Scientist: The target is a YbbR-like domain-containing protein from Clostridia: MEKVMVSAPPGVHVVTPVVEPAEVLVSGPESILENVQSAHVEVDTGGAQENFVHILPVVGSGNSLDDKYQIMVSPSMAKVFIPVVMGGFEKRVPVEVVLTGAPAAGYEMKRVVVQPQEIRIFGYRDMLNSINHLSTYPVNISGKDRSFTTSAGIKIPASVDTETVAVNVFVDVKQK

The starting binder is a nanobody: EVQLVESGGGLVQAGGSLRLSCVASGITLSNRSLAWYRQPPGNERDWVATIARSRTGYADSVKGRFTVSRDNAKNTLYLQMNSLEPEDTATYYCWDADTEIWGQGTLVTVSS

Modelled complex:
Amino acid sequence: MEKVMVSAPPGVHVVTPVVEPAEVLVSGPESILENVQSAHVEVDTGGAQENFVHILPVVGSGNSLDDKYQIMVSPSMAKVFIPVVMGGFEKRVPVEVVLTGAPAAGYEMKRVVVQPQEIRIFGYRDMLNSINHLSTYPVNISGKDRSFTTSAGIKIPASVDTETVAVNVFVDVKQK
Amino acid sequence: EVQLVESGGGLVQAGGSLRLSCVASGITLSNRSLAWYRQPPGNERDWVATIARSRTGYADSVKGRFTVSRDNAKNTLYLQMNSLEPEDTATYYCWDADTEIWGQGTLVTVSS
Repeated sequence: MEKVMVSAPPGVHVVTPVVEPAEVLVSGPESILENVQSAHVEVDTGGAQENFVHILPVVGSGNSLDDKYQIMVSPSMAKVFIPVVMGGFEKRVPVEVVLTGAPAAGYEMKRVVVQPQEIRIFGYRDMLNSINHLSTYPVNISGKDRSFTTSAGIKIPASVDTETVAVNVFVDVKQK
Repeated sequence: EVQLVESGGGLVQAGGSLRLSCVASGITLSNRSLAWYRQPPGNERDWVATIARSRTGYADSVKGRFTVSRDNAKNTLYLQMNSLEPEDTATYYCWDADTEIWGQGTLVTVSS
């Protein structure tokens, strides 16, 4: 029986992962088993996510152990629950301002400026790769007859963290 | 079914304090991105505060006066409102980013 160890990328802290099963049986030729030192699960923990539970393959590890050798690990899969830790994977994404309504009659919107224009998001690599921007909650411009600045909250998926949760939005409204 | 229920609103004099609560059922609030919004009479909803996994943020008009927090054991989001001003008069709503569900709101009236 080999204890299952969790391996995580540098810069990601995994506070006491829960692994089920905690031990696995490793079987195979005696000459190959002599080289097995541990069983482990490789985990990509790059994000904050309440449902960070994965069923991942358990692999044998050791000095001189070659991936092409056929050893049996039973069970061959383990359920890993990891409290997610900030500071793993990060990505800068643009913030898209969502507008609703239209300016007052005789006026038109010329431009929208958001500050900051990009923010860092933190999370799992797969989750970050699937996110190319974040959107604000709608900024209502109905009846506006002059330029204005407002704060807008950002819609943040539960699977990621961000460096900020709001942005400043400038809406430039001019007479036609 | 997901429900968010706000409470704690009422009439308060300027300079006073209130604490709003938003109790969730059908979802667990921990680590979620949650927000407070307010709708002044005759106006649109304005963002007030957000709490995400490890960050909080506030509209400029409430910074230093309002504090958002959550109690995971009670599955409840809070908004502590201090130094209230008449301009804070509004119906306050909680909002969950993932489900995009709003609560029904709780009215806060701040008298001068």

How does it sit?

Colleague: All structures and binding changes here are predicted, not measured. Numbering is sequential along each chain. Binder Ala35, Tyr37, Trp47 and Trp95 gather around target Tyr137. Binder Ser33 rests on target Ile156, and binder Thr50 on target Val165. In the CDR2 loop, binder Arg53 and Ser54 engage target Asp161.

Scientist: Call the best design so far the template. If binder mutations Ser33Gly and Leu34Met were made, would binding suffer?

Colleague: Yes, predicted binding suffers. In CDR1, Ser33 touches target Ile156, while Leu34 has no consistent partner. Glycine may loosen the loop, but the candidate cannot be placed reliably, leaving the cause unclear.

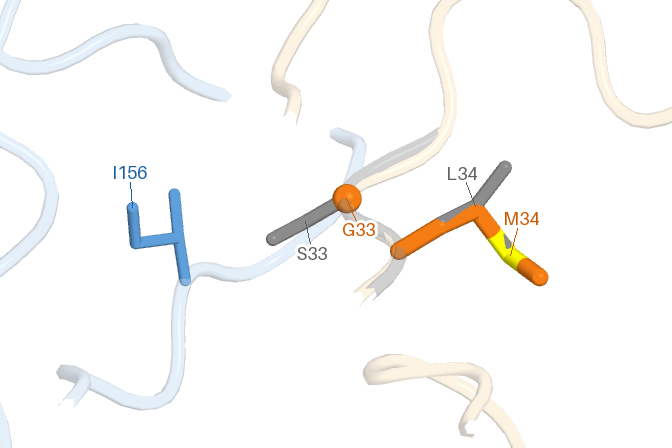
Ser33Gly and Leu34Met overlaid on the template's pose near target Ile156, with old side chains gray, new ones orange and target residues blue. The close-ups each come from a single predicted structure, whose polar contacts are dashed; the text goes by what most predictions agree on, which may be fewer bonds.

Scientist: Do Ser33Arg and Thr50Tyr cost us anything?

Colleague: Yes, much predicted binding is lost. No dependable arrangement emerges. Two small residues lying against target Ile156 and Val165 become bulky, so crowding is plausible.

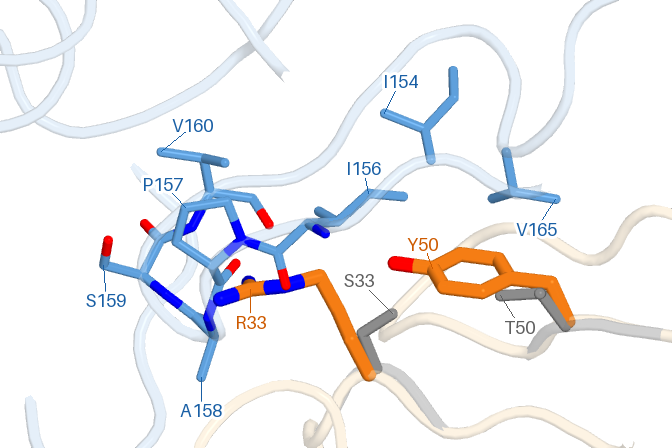
Ser33Arg and Thr50Tyr overlaid on the template's pose near target Ile156 and Val165.

Scientist: True or false: Arg53Ala with Trp95Glu would cost some binding.

Colleague: False; modelled binding is about the same, and the template stays. Binder Ala53 loses the salt bridge to target Asp161, and Glu95 only grazes target Tyr137 and Lys155. A new hydrogen bond from binder Asp60 to target Ser151's backbone may partly compensate.

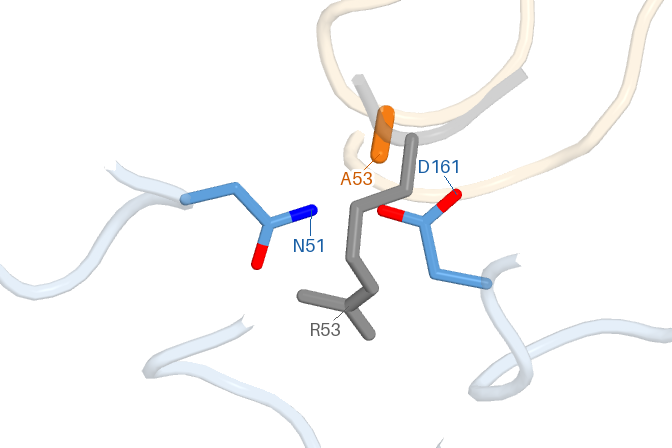
Arg53Ala near target Asn51 and Asp161, with the template overlaid on the new pose.

Scientist: How does Ala35Ile with Thr50Phe fare against the template?

Colleague: Far worse, by prediction. The original residues sit against target Tyr137 and Val165, respectively. Larger hydrophobic groups may not fit there, though their placement is uncertain.

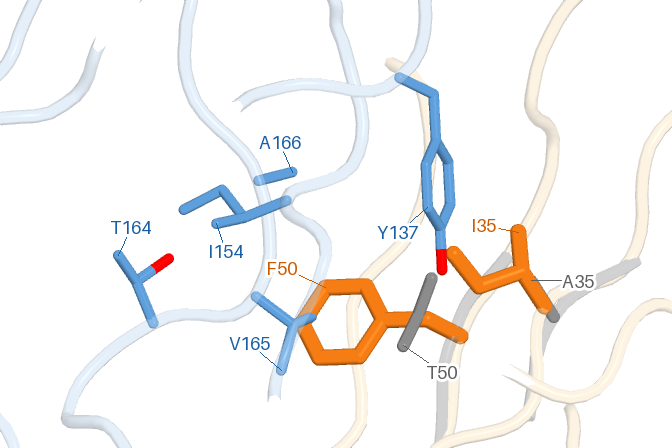
Ala35Ile and Thr50Phe overlaid on the template's pose near target Tyr137 and Val165.

Scientist: Is Ser54Asp with Arg55Tyr affinity-enhancing, affinity-reducing or neutral?

Colleague: It is predicted to be strongly affinity-reducing. Binder Ser54 hydrogen-bonds to target Asp161, and binder Arg55 to target Thr162's backbone. The new contacts are unresolved, but aspartate could repel that acidic neighbour.

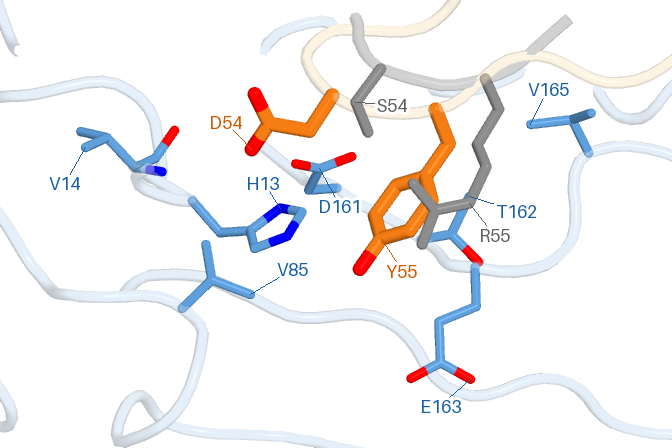
Ser54Asp and Arg55Tyr with target Asp161, Thr162 and Glu163.

Scientist: Does binding survive Ser33Lys and Thr56Ile intact?

Colleague: No, computed binding weakens sharply, with no convincing fit. Binder Thr56 only brushes target Val165. Lysine may be too long for serine's place against target Ile156, but either mutation could be responsible.

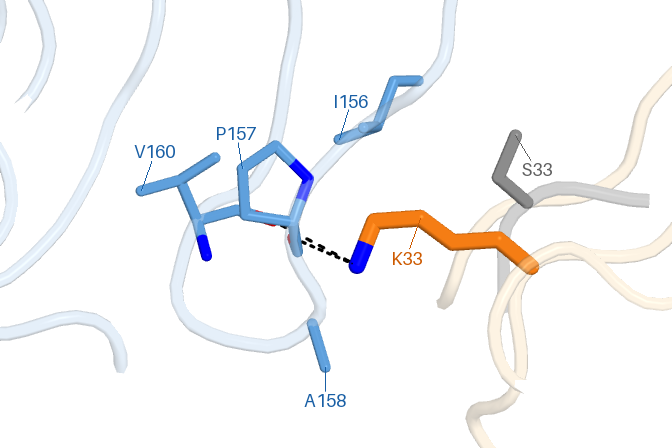
Ser33Lys with target Ile156, Pro157 and Ala158.

Scientist: Would binding suffer with Thr28Tyr and Asn31Trp?

Colleague: Yes, it is expected to. Binder Thr28 has no lasting contact, and Asn31 scarcely reaches target Ala158. With the aromatic candidate's position uncertain, contacts don't explain the loss.

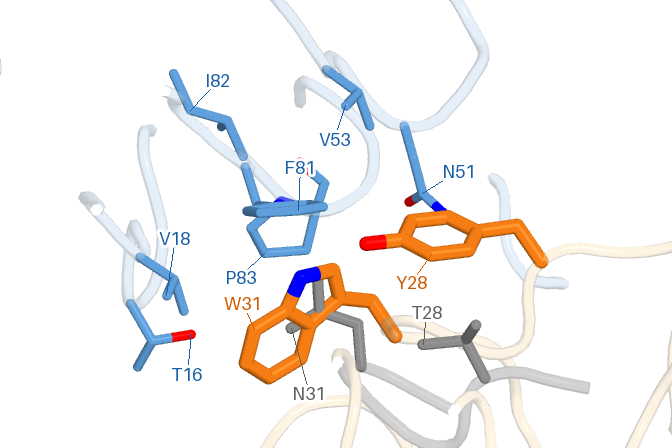
Thr28Tyr and Asn31Trp with target Val18, Phe81 and Pro83.

Scientist: Is there a cost to Ser54Gly with Asp98Lys?

Colleague: Yes, a large predicted one. Glycine removes the hydroxyl that bonds to target Asp161, and lysine reverses a charge beside target Ile156, Pro157 and Ala158. No trustworthy structure shows which matters.

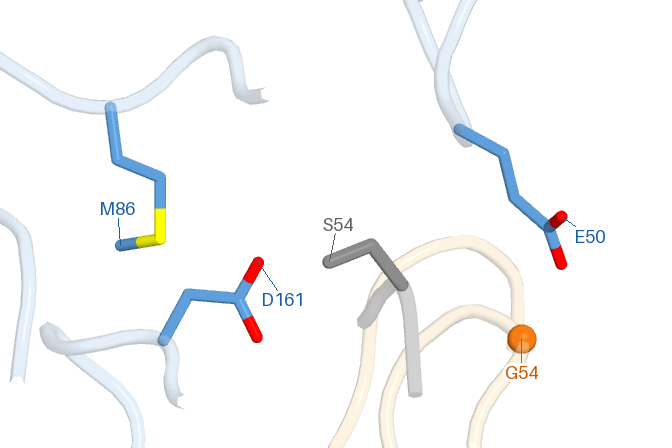
Ser54Gly with target Glu50, Met86 and Asp161.

Scientist: True or false: Ala52His with Gly57Ala would sacrifice binding.

Colleague: False; this candidate gains predicted binding and becomes the template. Both positions start with glancing contacts. Binder His52 now presses against target Ile156 and Asp161 and hydrogen-bonds to target Val160's backbone, while binder Ala57 sets a methyl against hydrophobic target Val165. Binder Thr50 also bonds to target Tyr137, although Ser54 loses its bonds to target Asp161.

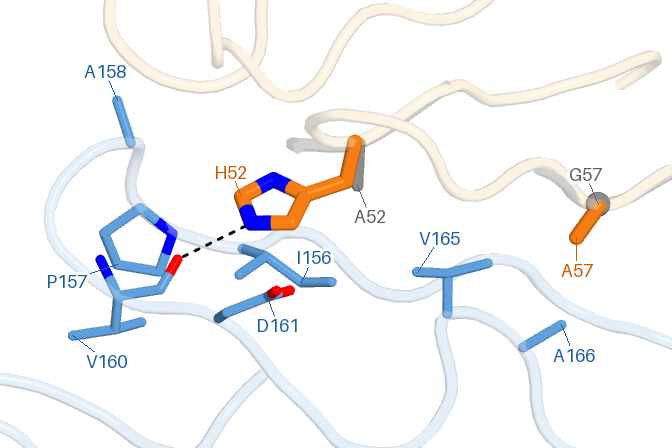
Ala52His and Gly57Ala near target Ile156, Val160 and Val165, with the earlier binder overlaid on the new pose.

Scientist: How does Ser33Tyr alone compare?

Colleague: It fares far worse in the prediction. Binder Ser33 in this template hydrogen-bonds to target Tyr137 and touches target Ile156. The candidate has no clear placement; probably the ring is too large for that space.

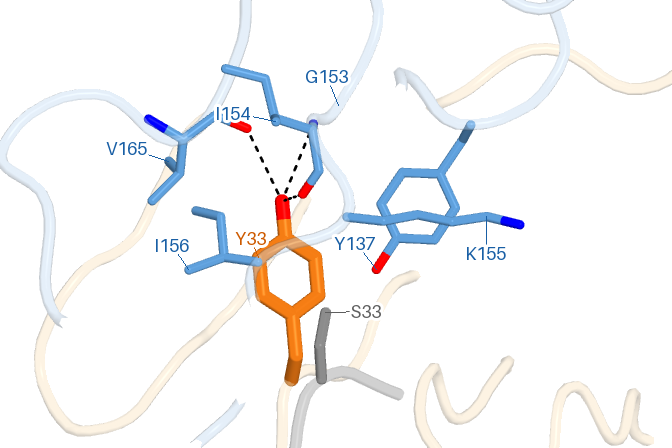
Ser33Tyr with target Tyr137 and Ile156.

Scientist: How would you classify Leu34Val with Thr56Asp?

Colleague: Neutral for predicted affinity, so neither is kept. Before and after, these binder positions only skim target Tyr137 and Val165, which may explain the tolerance.

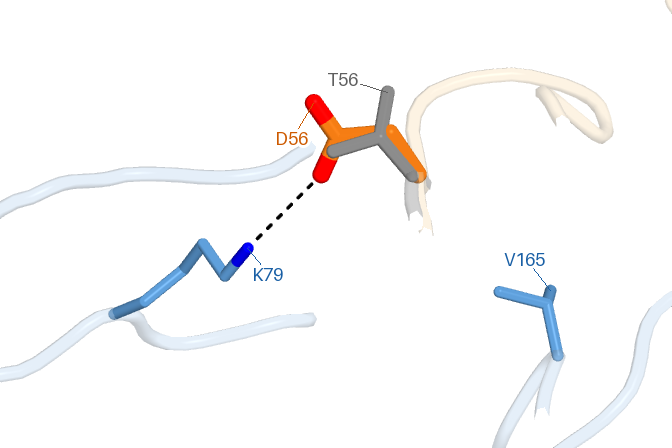
Thr56Asp with target Lys79 and Val165.

Scientist: Does binding survive His52Tyr and Trp95Glu?

Colleague: Yes, modelled binding improves, and both enter the template. Binder Tyr52 keeps histidine's contacts and adds target Val165. Binder Glu95 trades packing against target Tyr137 and Lys155 for a salt bridge with that lysine. Neither mutation can take sole credit.

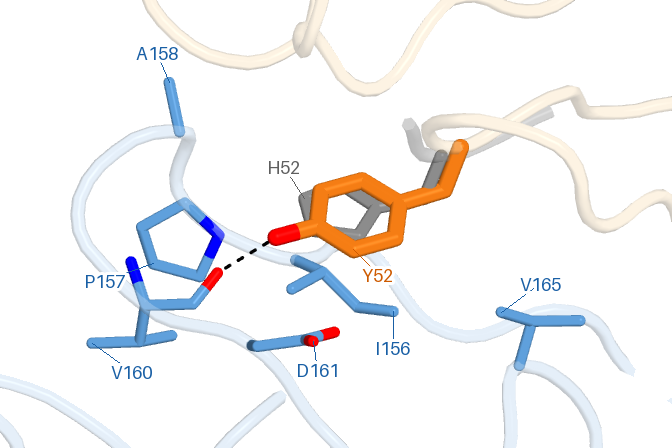
His52Tyr with target Ile156, Val160, Asp161 and Val165.

Scientist: If Tyr52Ala and Ala97Val were made, would binding suffer?

Colleague: No, predicted binding improves, making this the template. Binder Ala52 retains only target Ile156, but Val97 in CDR3 reaches target Tyr137 as well as Lys155. Binder Ser33 shifts its hydrogen bond to target Ile156's backbone, and binder Arg53 gains bonds to the backbone of target Ala158 and Val160. Removing the ring may let these neighbours settle closer.

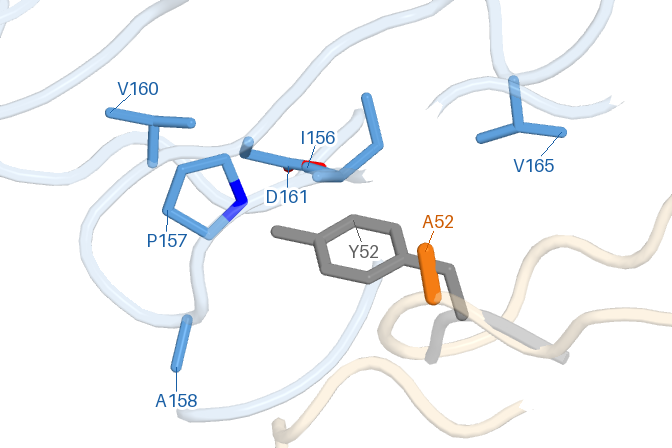
Tyr52Ala with target Ile156, Ala158 and Val160.

Scientist: Do Ser33Asp and Ser54Tyr cost anything?

Colleague: Yes, computed binding falls steeply, and no credible arrangement remains. Aspartate may disrupt binder Ser33's bond to target Ile156's backbone, since its charged side chain cannot donate a hydrogen bond. Tyrosine adds bulk where binder Ser54 just grazes target Asn51.

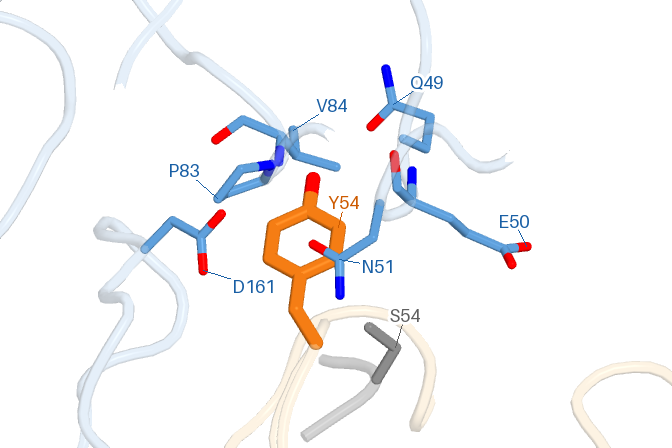
Ser54Tyr overlaid on the template's pose near target Asn51 and Asp161.

Scientist: True or false: Arg53Phe would cost some binding.

Colleague: True, predicted binding is lost. The ring reaches a hydrophobic patch including target Val15, Val84 and Met86, but gives up the backbone bonds to target Ala158 and Val160. Extra packing apparently does not repay them.

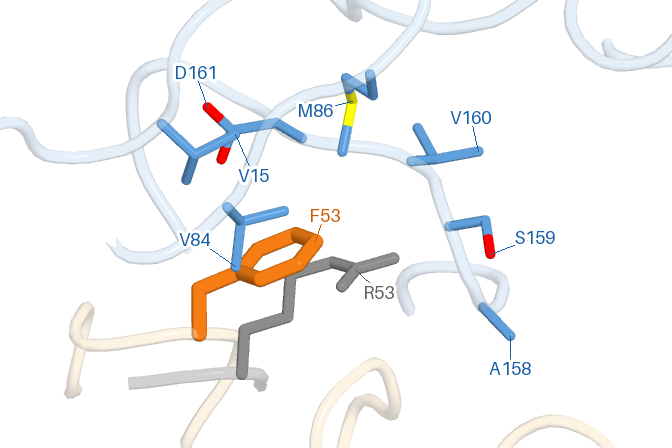
Arg53Phe with target Val15, Val84, Met86 and Val160.

Scientist: And how does Arg53Asn fare?

Colleague: Worse, as modelled. Asparagine hydrogen-bonds to target Asp161 and the backbone of target Val160, but loses arginine's packing and its bond to target Ala158. Reach seems to matter alongside polarity.

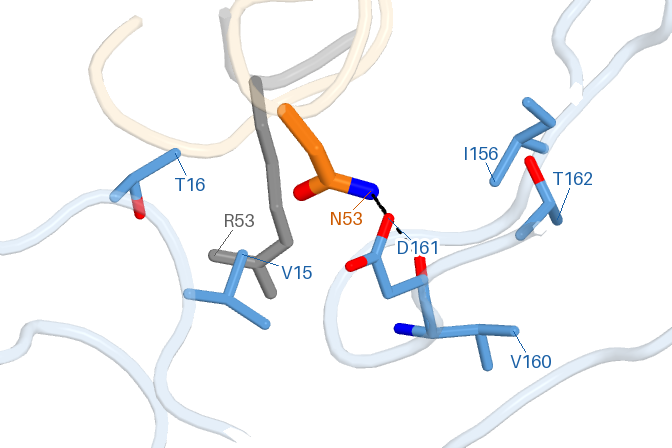
Arg53Asn near target Val160 and Asp161, with the template overlaid on the new pose.

Scientist: Classify Glu95Trp: enhancing, reducing or neutral?

Colleague: Affinity-enhancing by prediction, and it is kept. Binder Glu95 by now hardly meets target Tyr137, whereas tryptophan lies against both target Tyr137 and Lys155. Its broad ring probably suits the tyrosine ring and lysine's hydrocarbon stem.

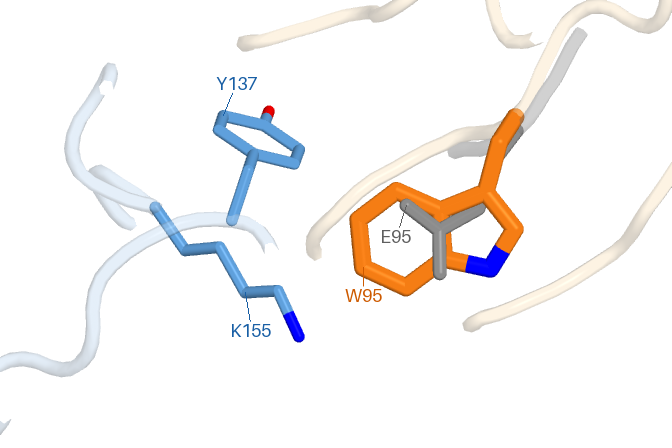
Glu95Trp with target Tyr137 and Lys155.

Scientist: Which design is best overall?

Colleague: That last candidate: EVQLVESGGGLVQAGGSLRLSCVASGITLSNRSLAWYRQPPGNERDWVATIARSRTAYADSVKGRFTVSRDNAKNTLYLQMNSLEPEDTATYYCWDVDTEIWGQGTLVTVSS

Its predicted binding is far better than the start's, and its interface is modelled with confidence. Binder positions 52 and 95 are back to their original residues, so only Gly57Ala and Ala97Val remain. Neither is tested alone, and Ala57 no longer packs against target Val165, so contacts explain the gain only partly.

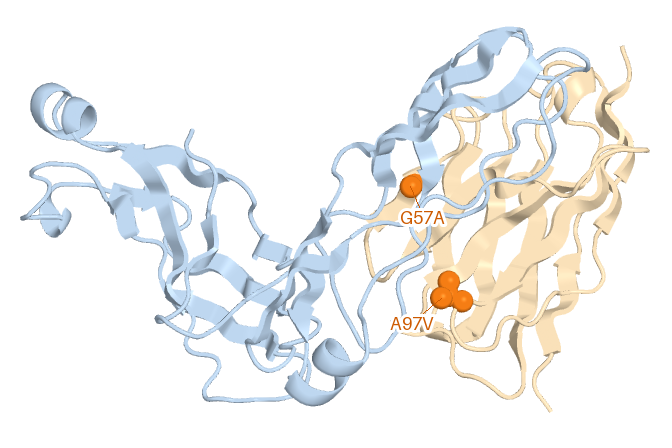
The final complex, with the target pale blue, the binder pale orange, and the Gly57Ala and Ala97Val side chains as orange spheres.

Scientist: What does this target want from a binder?

Colleague: The predictions favor aromatic binder residues Tyr37, Trp47 and Trp95 around target Tyr137, with small Ala35 and Thr50 alongside. They also favor modest hydrophobic additions to the binder: alanine at 57 together with valine at 97, which meets target Lys155.

The target backbone from Ile156 to Thr162 offers hydrogen bonds to binder Ser33, Arg53, Arg55 and Asp98. At binder position 53, long, polar arginine beats phenylalanine and asparagine, although alanine is tolerated in an early paired change. Binder position 52 accommodates alanine or a ring, depending on the accompanying mutations.

The predictions argue against bulk at binder position 33 and against enlarging 35 and 50 together. Every candidate replacing binder Ser33 or Ser54 loses predicted binding, so keeping both serines is the safer choice, though only Ser33Tyr isolates the effect.